How does a small protein hold on to a surface where greasy side chains sit right beside positive charges? Hydrocarbon is best kept out of water, while a charge is costly to bury without a partner. That is the problem posed by our site on a winged helix-turn-helix domain-containing protein from Pseudomonas, and we approach it with a 94-residue minibinder. All the structures and binding effects we discuss are computed predictions, with no laboratory measurement behind them.

Here is the target: MDSTNQNINTCSTQSASIRSWLEAGKTITAGEALKQFSCFRLAARINDLRAEGMQISSRQIAVTNAQGKKVRVAEYELAKKVSA

And here is the starting binder: SDLSPRDRRILRRFARENPEFRRTMMGEGGAFRKMPLGDVRRLLSAPSRRARLRFAEQMAREALEAFALEAEPDLVRALGKVIIEAAREKMANQ

Predicted structure:
């Protein structure tokens, strides 16, 4: 096992944190990724994780912002496995 | 700096009206300065100034979405220039 570094040890800390969050069965939105991981580019990190083979589904949800307005945002989660 | 006087006025008003965004995103320890190097390299390697600004504007829209804020075009452009400056600073410190 020589120096054929697969870039897995160089993936961003944000991507690694989001991977662990999703693997724990949690959902995530852009606001949560920013608050938890300083990540303001959640969609880009999700695209990176999908390219690594993660099966991540998304949907639009309604949330209430700090001003009390309802807005629609993307929410991501691991796709459910086929029922056993 | 690529910021025009109008851009600076827009940013000052926005920062005054949105102090949480200013604190979280725009300061020396803010999220714009914590972009992964892969994003910084992709932005700064854009094939033209126009392409770089369009990419930075997309990043600005993502930041505004994280705060559920509206993406007004003039604000998006001004924030995009801020993001480019942050990326240049990060690359210069490597």
């Amino acid at each position: 096992m020589d120096s054929t570094n697969q870039n897995i040890n160089t993936c961003s800390t944000q991507s690694a944190s989001i991977r662990s969050w999703l693997e724990a069965g949690k959902t995530i939105t852009a606001g949560e990724a920013l608050k938890q991981f300083s990540c303001f580019r959640l969609a880009a990190r999700i695209n990176d994780l999908r390219a690594e083979g993660m099966q991540i589904s998304s949907r639009q949800i309604a949330v209430t912002n700090a001003q009390g307005k309802k807005v629609r945002v993307a929410e991501y989660e691991l796709a459910k496995k086929v029922s056993a | 700096s690529d910021l025009s006087p109008r851009d600076r006025r827009i940013l000052r008003r926005f920062a005054r009206e949105n102090p949480e965004f200013r604190r979280t995103m725009m300061g020396e320890g803010g999220a714009f300065r914590k972009m992964p190097l892969g994003d910084v390299r992709r932005l700064l390697s854009a094939p033209s100034r126009r392409a770089r600004l369009r990419f930075a504007e997309q990043m600005a829209r993502e930041a505004l979405e994280a705060f559920a804020l509206e993406a007004e075009p003039d604000l998006v452009r001004a924030l995009g220039k801020v993001i480019i400056e942050a990326a240049r600073e990060k690359m210069a410190n490597q």

The target offers nonpolar Leu34 and Phe40 alongside cationic Arg41 and Arg45. Each trial makes one or more replacements in the binder and is compared with the reference, the best design so far, which for now is the starting one.

We begin with p.Glu62Arg/p.Phe67His, both in the binder's fourth helix. Glu62 forms a salt bridge with the target's Arg41, and Phe67 rests against its Leu34. The modelled interaction gets weaker. The binder shifts, Arg62 hydrogen-bonds to the backbone of target Phe40, and His67 only grazes target Lys35. Reversing a charge beside an arginine and giving up a nonpolar contact could each be costly, and we cannot separate them.

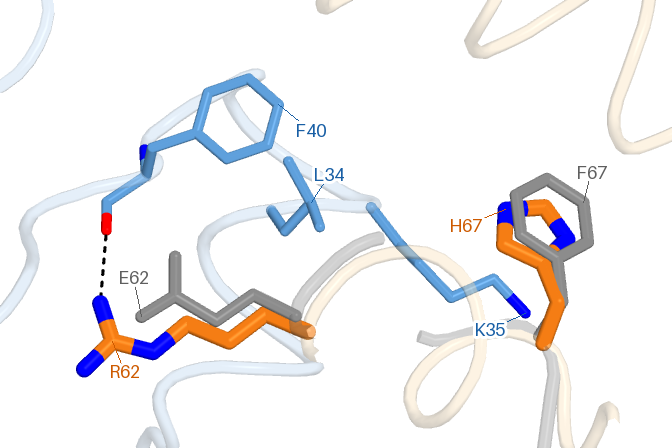
Here p.Glu62Arg/p.Phe67His is seen near target Leu34, Lys35 and Phe40, with the old binder laid onto the new pose, old side chains gray, new ones orange and target residues blue. These views use one predicted model apiece and draw its polar contacts as dashes; a bond that most other predictions lack is treated as absent in the text.

Now take p.Glu62Trp alone, putting a large aromatic in place of that partner of target Arg41. The modelled interaction gets much weaker. Again the binder moves, and Trp62 makes only glancing contact with the target's Leu34, Phe40 and Arg41. Neither arginine nor tryptophan can keep the salt bridge, which suggests that the negative charge matters here.

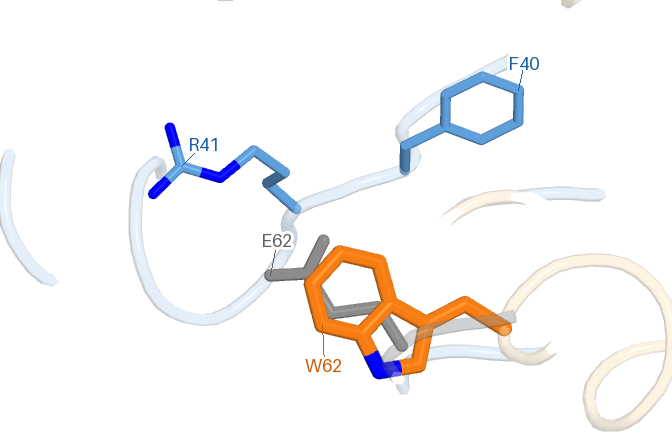
The p.Glu62Trp replacement is shown with target Phe40 and Arg41.

With p.Phe32Tyr/p.Lys34Ser we move to the loop after the binder's second helix, where Phe32 lies against target Phe40 and Lys34 brushes target Gln14 and Ser38. The modelled interaction is essentially unchanged, so we keep the reference. Tyr32 preserves the aromatic contact, and Ser34 is as peripheral as the lysine, which probably explains the tolerance.

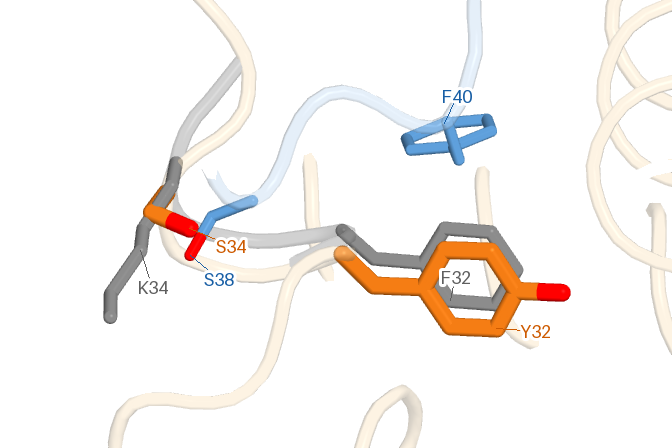
The pair p.Phe32Tyr/p.Lys34Ser appears beside target Ser38 and Phe40.

Next comes p.Ala31Tyr/p.Glu62Trp. Ala31, in the same loop, scarcely reaches the target's Leu34, Ser38 and Phe40, while Glu62 pairs with its Arg41. Here the modelled interaction becomes far weaker. Tyr31 meets Leu34 and hydrogen-bonds to Ser38, and Trp62 lies against target Arg41, Ala43 and Ala44, but the salt bridge is gone. Since Trp62 alone already brings a large loss, we learn little about the tyrosine.

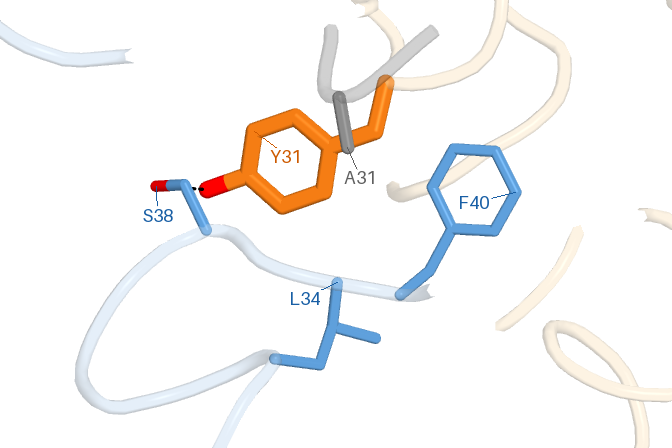
The p.Ala31Tyr replacement is drawn with target Leu34, Ser38 and Phe40.

In the second helix, p.Thr24Ser removes a methyl group from a residue that touches target Leu34. This leaves the modelled interaction about where it was. Ser24 has no lasting contact with the target, so the threonine's contribution appears small.

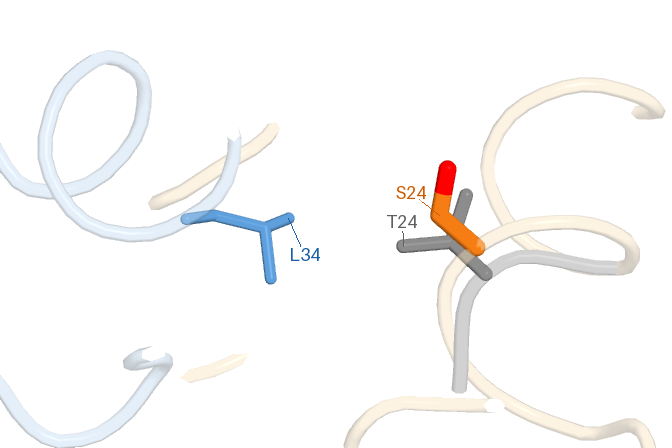
Here is p.Thr24Ser near target Leu34.

Consider p.Met25Gln/p.Asp39Asn. Met25, in the second helix, covers target Leu34 and Phe40; Asp39, in the third, makes salt bridges to target Arg41 and Arg45. The result is a much weaker modelled interaction. Gln25 hardly meets Phe40, and Asn39 hardly meets Arg41. Asparagine has nearly the shape of aspartate without its charge, and glutamine brings polarity to a greasy patch, so either may be responsible.

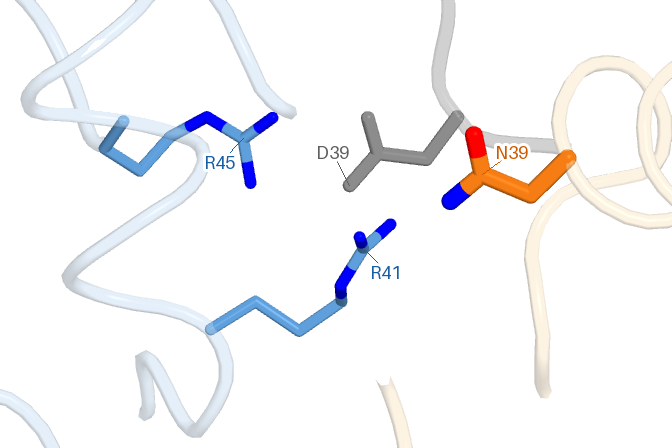
The p.Asp39Asn replacement is shown facing target Arg41 and Arg45.

The combination p.Asp39Asn/p.Leu69Phe changes the same partner of the two target arginines, along with a loop leucine that skims target Gln67. The modelled interaction weakens sharply. No reliable binding position emerges, so we have no new contacts to interpret. The neutralized aspartate is the common thread with the previous trial, although Phe69 may contribute.

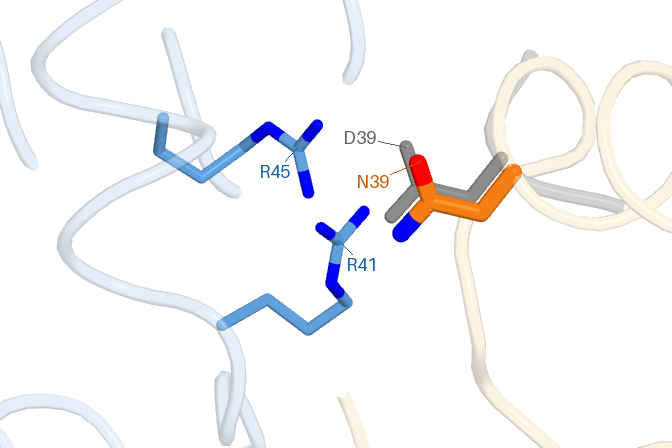
With the variant laid onto the earlier design's pose, p.Asp39Asn appears beside target Arg41 and Arg45.

What about p.Met35Thr, at a loop residue that leans on target Phe40? The modelled interaction holds roughly steady. The shorter threonine only just reaches the ring, while binder Met59 picks up contact with it and binder Phe55 with target Arg41. Those adjustments may compensate.

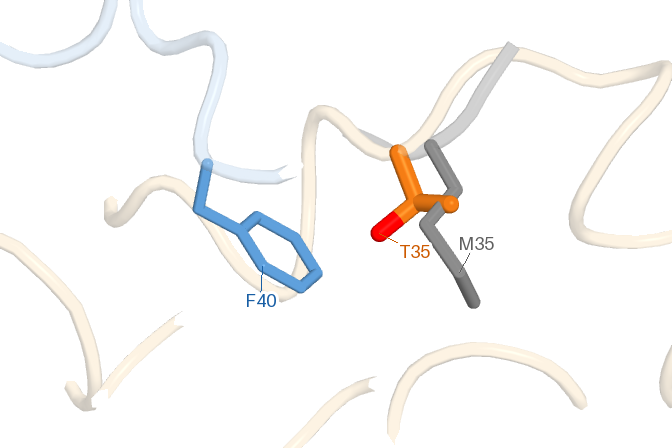
The p.Met35Thr replacement is drawn next to target Phe40.

With p.Thr24Phe we return to the threonine beside target Leu34, this time adding bulk. There is no appreciable change in the modelled interaction. Like the serine, Phe24 finds no consistent partner on the target, so this position seems to matter little.

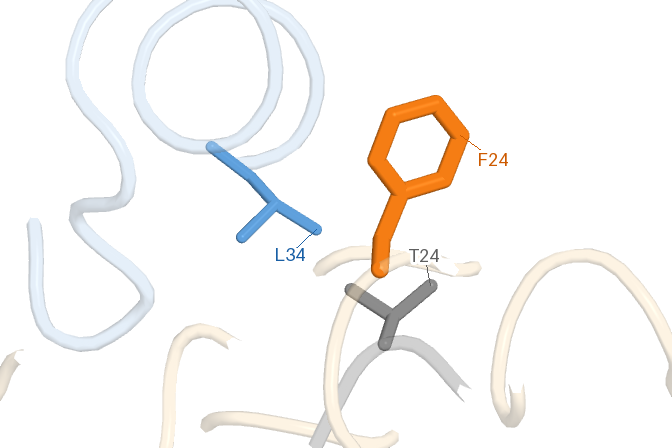
Here is p.Thr24Phe near target Leu34.

In p.Asp39Tyr/p.Met59Lys, the old aspartate bridges target Arg41 and Arg45, and the old methionine, in the fourth helix, lies along Arg41. The modelled interaction gets far weaker, and the binder cannot be placed with confidence. Removing a negative charge and adding a positive one near these arginines plausibly turns attraction into repulsion, though neither replacement is tested alone.

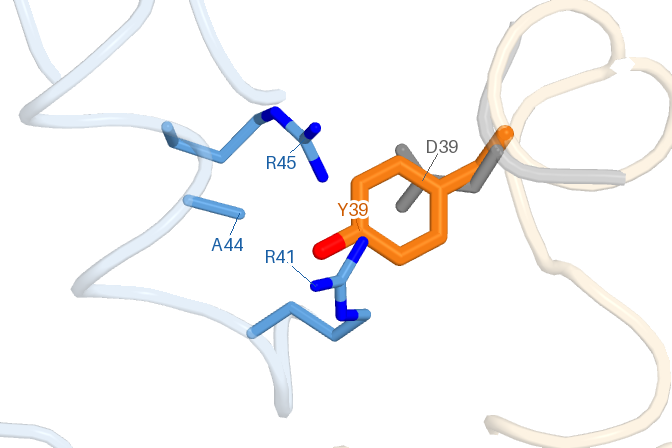
The p.Asp39Tyr replacement is shown with target Arg41, Ala44 and Arg45, the variant laid onto the earlier design's pose.

Then we have p.Ala63Trp, enlarging a fourth-helix residue in contact with target Phe40. The modelled interaction stays about the same. Trp63 still meets that ring, but binder Phe32 loses it, and binder Met25 comes away from target Leu34. Despite some new contacts elsewhere, the bulk seems mostly to exchange one arrangement for another.

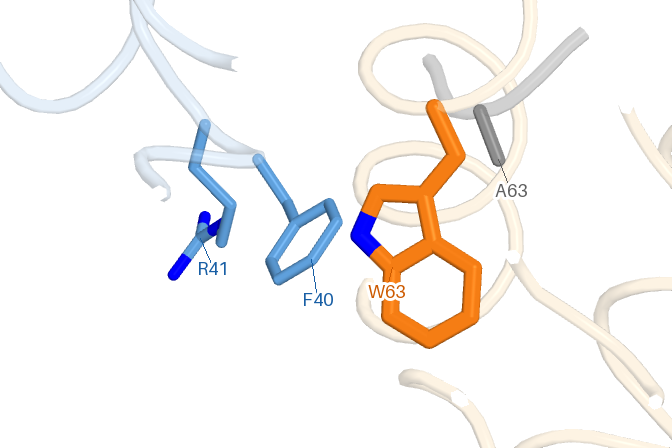
The p.Ala63Trp replacement appears with target Phe40 and Arg41.

Earlier in that helix, p.Phe55Gln replaces a ring that only brushes target Arg41. This makes little difference to the modelled interaction. Gln55 has no persistent target contact, and there was presumably little to lose.

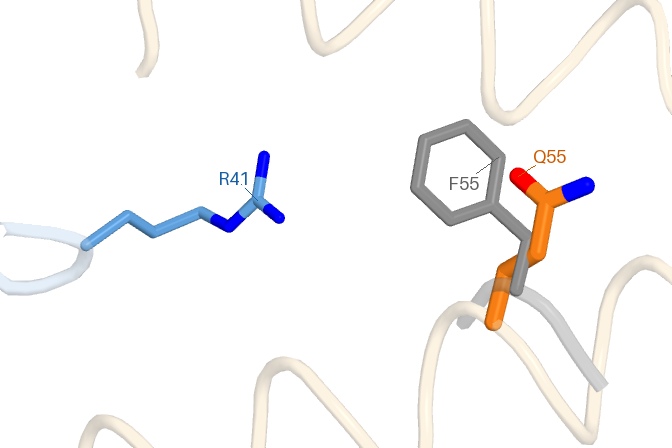
Here is p.Phe55Gln near target Arg41.

Now consider p.Met25Leu/p.Glu62Asp. Met25 sits against target Leu34 and Phe40, and Glu62 pairs with target Arg41. The modelled interaction gets stronger, and this design becomes the reference. Leu25 and Asp62 keep the same partners, salt bridge included, so the contacts do not explain the gain. Shorter, less flexible side chains may give up less freedom on binding, but we cannot credit either one individually.

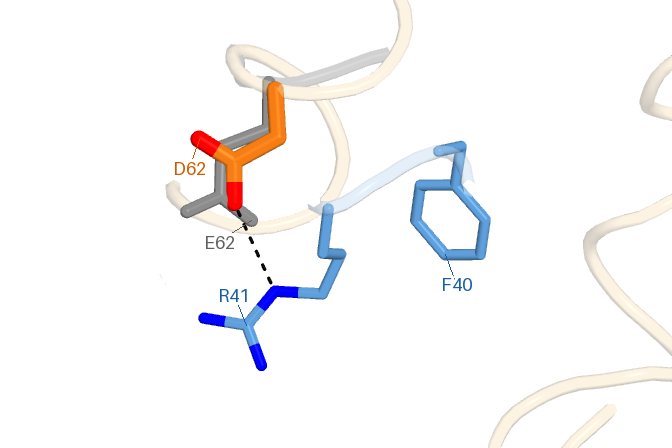
The p.Glu62Asp replacement is shown with target Phe40 and Arg41.

On that background comes p.Ala31Leu, at the loop alanine that falls just short of target Leu34, Ser38 and Phe40. We get a stronger modelled interaction, and Leu31 joins Leu25 and Asp62 in the new reference. It settles against Ser38 and Phe40, probably covering surface that alanine leaves exposed. There are other adjustments: binder Leu25 lets go of Leu34, binder Pro36 moves from target Gln14 to Thr10, and binder Arg42 no longer sits close to the like charge of target Arg41, which may also help.

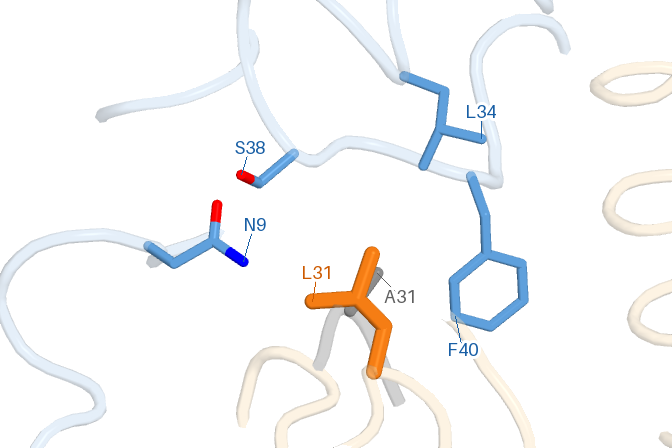
The p.Ala31Leu replacement is drawn among target Asn9, Leu34, Ser38 and Phe40.

The pair p.Phe55Tyr/p.Met59Asn concerns two neighbors of target Arg41, with Phe55 grazing it and Met59 lying against it. The modelled interaction is much as before, and the reference stays. Tyr55 remains marginal, while Asn59 keeps its contact and adds a hydrogen bond to the arginine. Binder Asp39 loses some close contact with that same arginine, perhaps offsetting the gain.

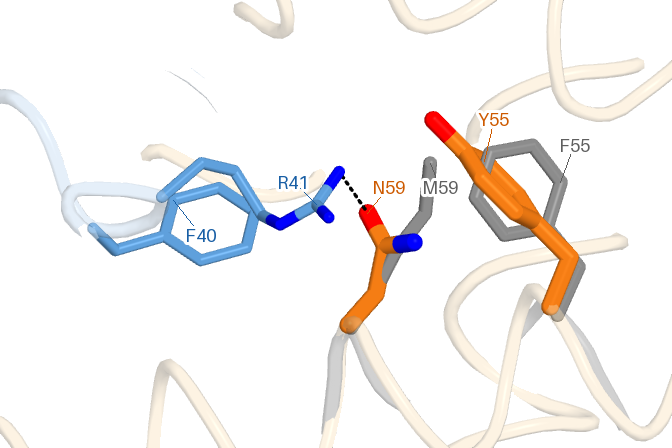
The pair p.Phe55Tyr/p.Met59Asn appears with target Phe40 and Arg41.

Take p.Lys34Ile/p.Ala66Trp. The binder's loop residue Lys34 now just reaches target Asn9, and Ala66, in the fourth helix, nestles against target Ala30 and Leu34. The modelled interaction gets much weaker. Yet Ile34 touches target Phe40, and Trp66 meets Gly31, Leu34 and Phe40 of the target, even hydrogen-bonding to the Phe40 backbone. Meanwhile binder Asp62 loses its snug fit against target Arg41. Tryptophan may be wedging into a space suited to alanine, although the isoleucine could share the blame.

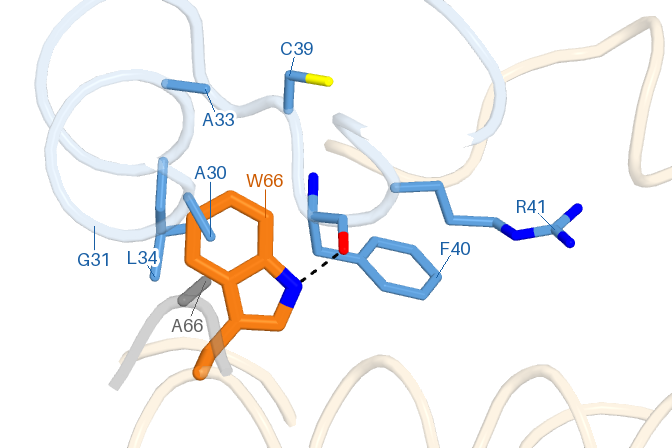
The p.Ala66Trp replacement is shown with target residues including Ala30, Gly31, Leu34, Phe40 and Arg41.

With p.Pro36Asn we change a loop proline that rests on target Thr10 and Cys11. The modelled interaction hardly changes. Asn36 keeps both neighbors, suggesting that this contact does not depend on the proline ring.

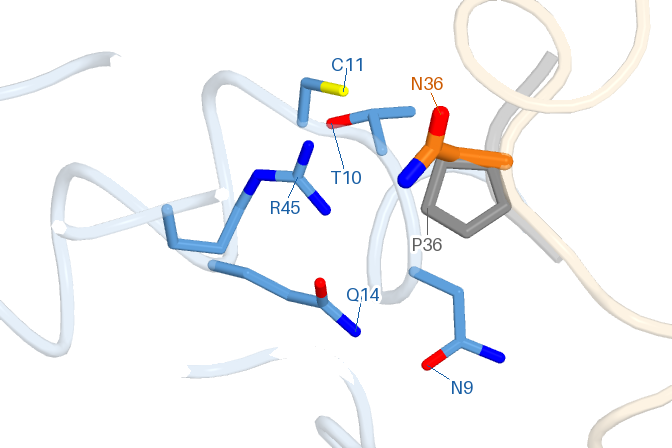
The p.Pro36Asn replacement is drawn near target Asn9, Thr10, Cys11, Gln14 and Arg45.

And p.Phe55Asn again replaces the ring at the fringe of target Arg41. The modelled interaction remains about level. Asn55 makes no stable contact, which fits the glutamine and tyrosine results in suggesting that little depends on this side chain.

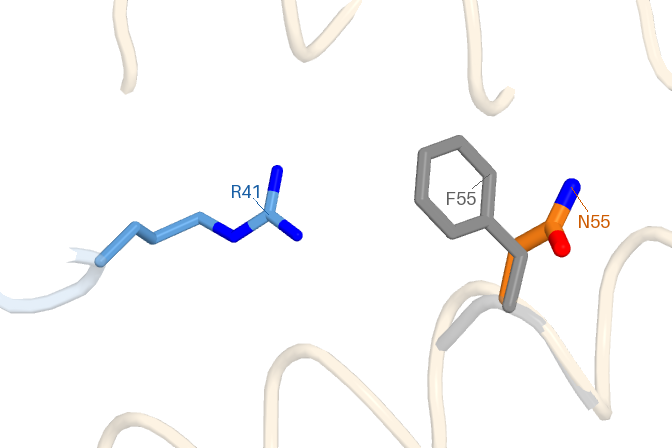
Here is p.Phe55Asn near target Arg41.

The best design overall is therefore p.Met25Leu/p.Ala31Leu/p.Glu62Asp. Its interface is predicted with confidence, and its modelled interaction is far stronger than that of the starting binder.

This is its sequence: SDLSPRDRRILRRFARENPEFRRTLMGEGGLFRKMPLGDVRRLLSAPSRRARLRFAEQMARDALEAFALEAEPDLVRALGKVIIEAAREKMANQ

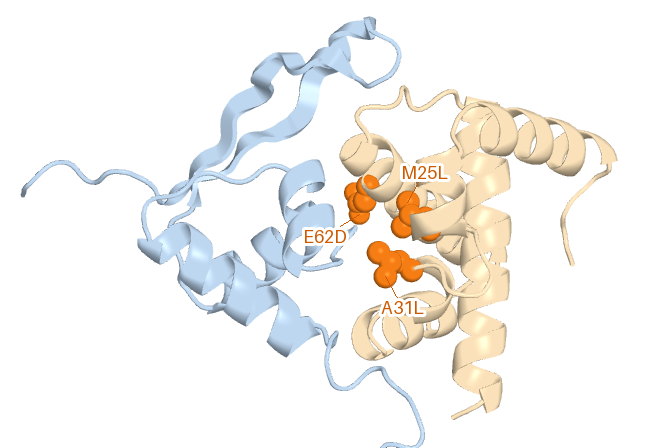
The whole final complex is shown with the target pale blue, the binder pale orange and the side chains that differ from the start as orange spheres.

So what does this target want? The predictions favor acidic side chains at binder positions 39 and 62, with Asp39 facing target Arg41 and Arg45, and Asp62 facing Arg41. Every variant that gives up either charge has a weaker modelled interaction, although only position 62 is changed alone.

They also favor nonpolar cover for target Phe40, supplied by binder Leu25, Leu31, Phe32, Met35 and Ala63. Leucine at 31 is the one gain we can trace to a single replacement, while tyrosine at 32, threonine at 35 and tryptophan at 63 are tolerated. By target Leu34, a small residue at binder position 66 and a nonpolar ring at 67 look prudent, on the evidence of paired replacements only. Binder positions 24, 36 and 55 allow some freedom, and 59 accepts a neutral hydrogen-bonding side chain.

What the predictions discourage is losing the acids, adding positive charge near the target's arginines, and adding bulk merely to make more contacts. They favor a binder that keeps those arginines paired while fitting moderately sized hydrophobic groups around the target's Phe40.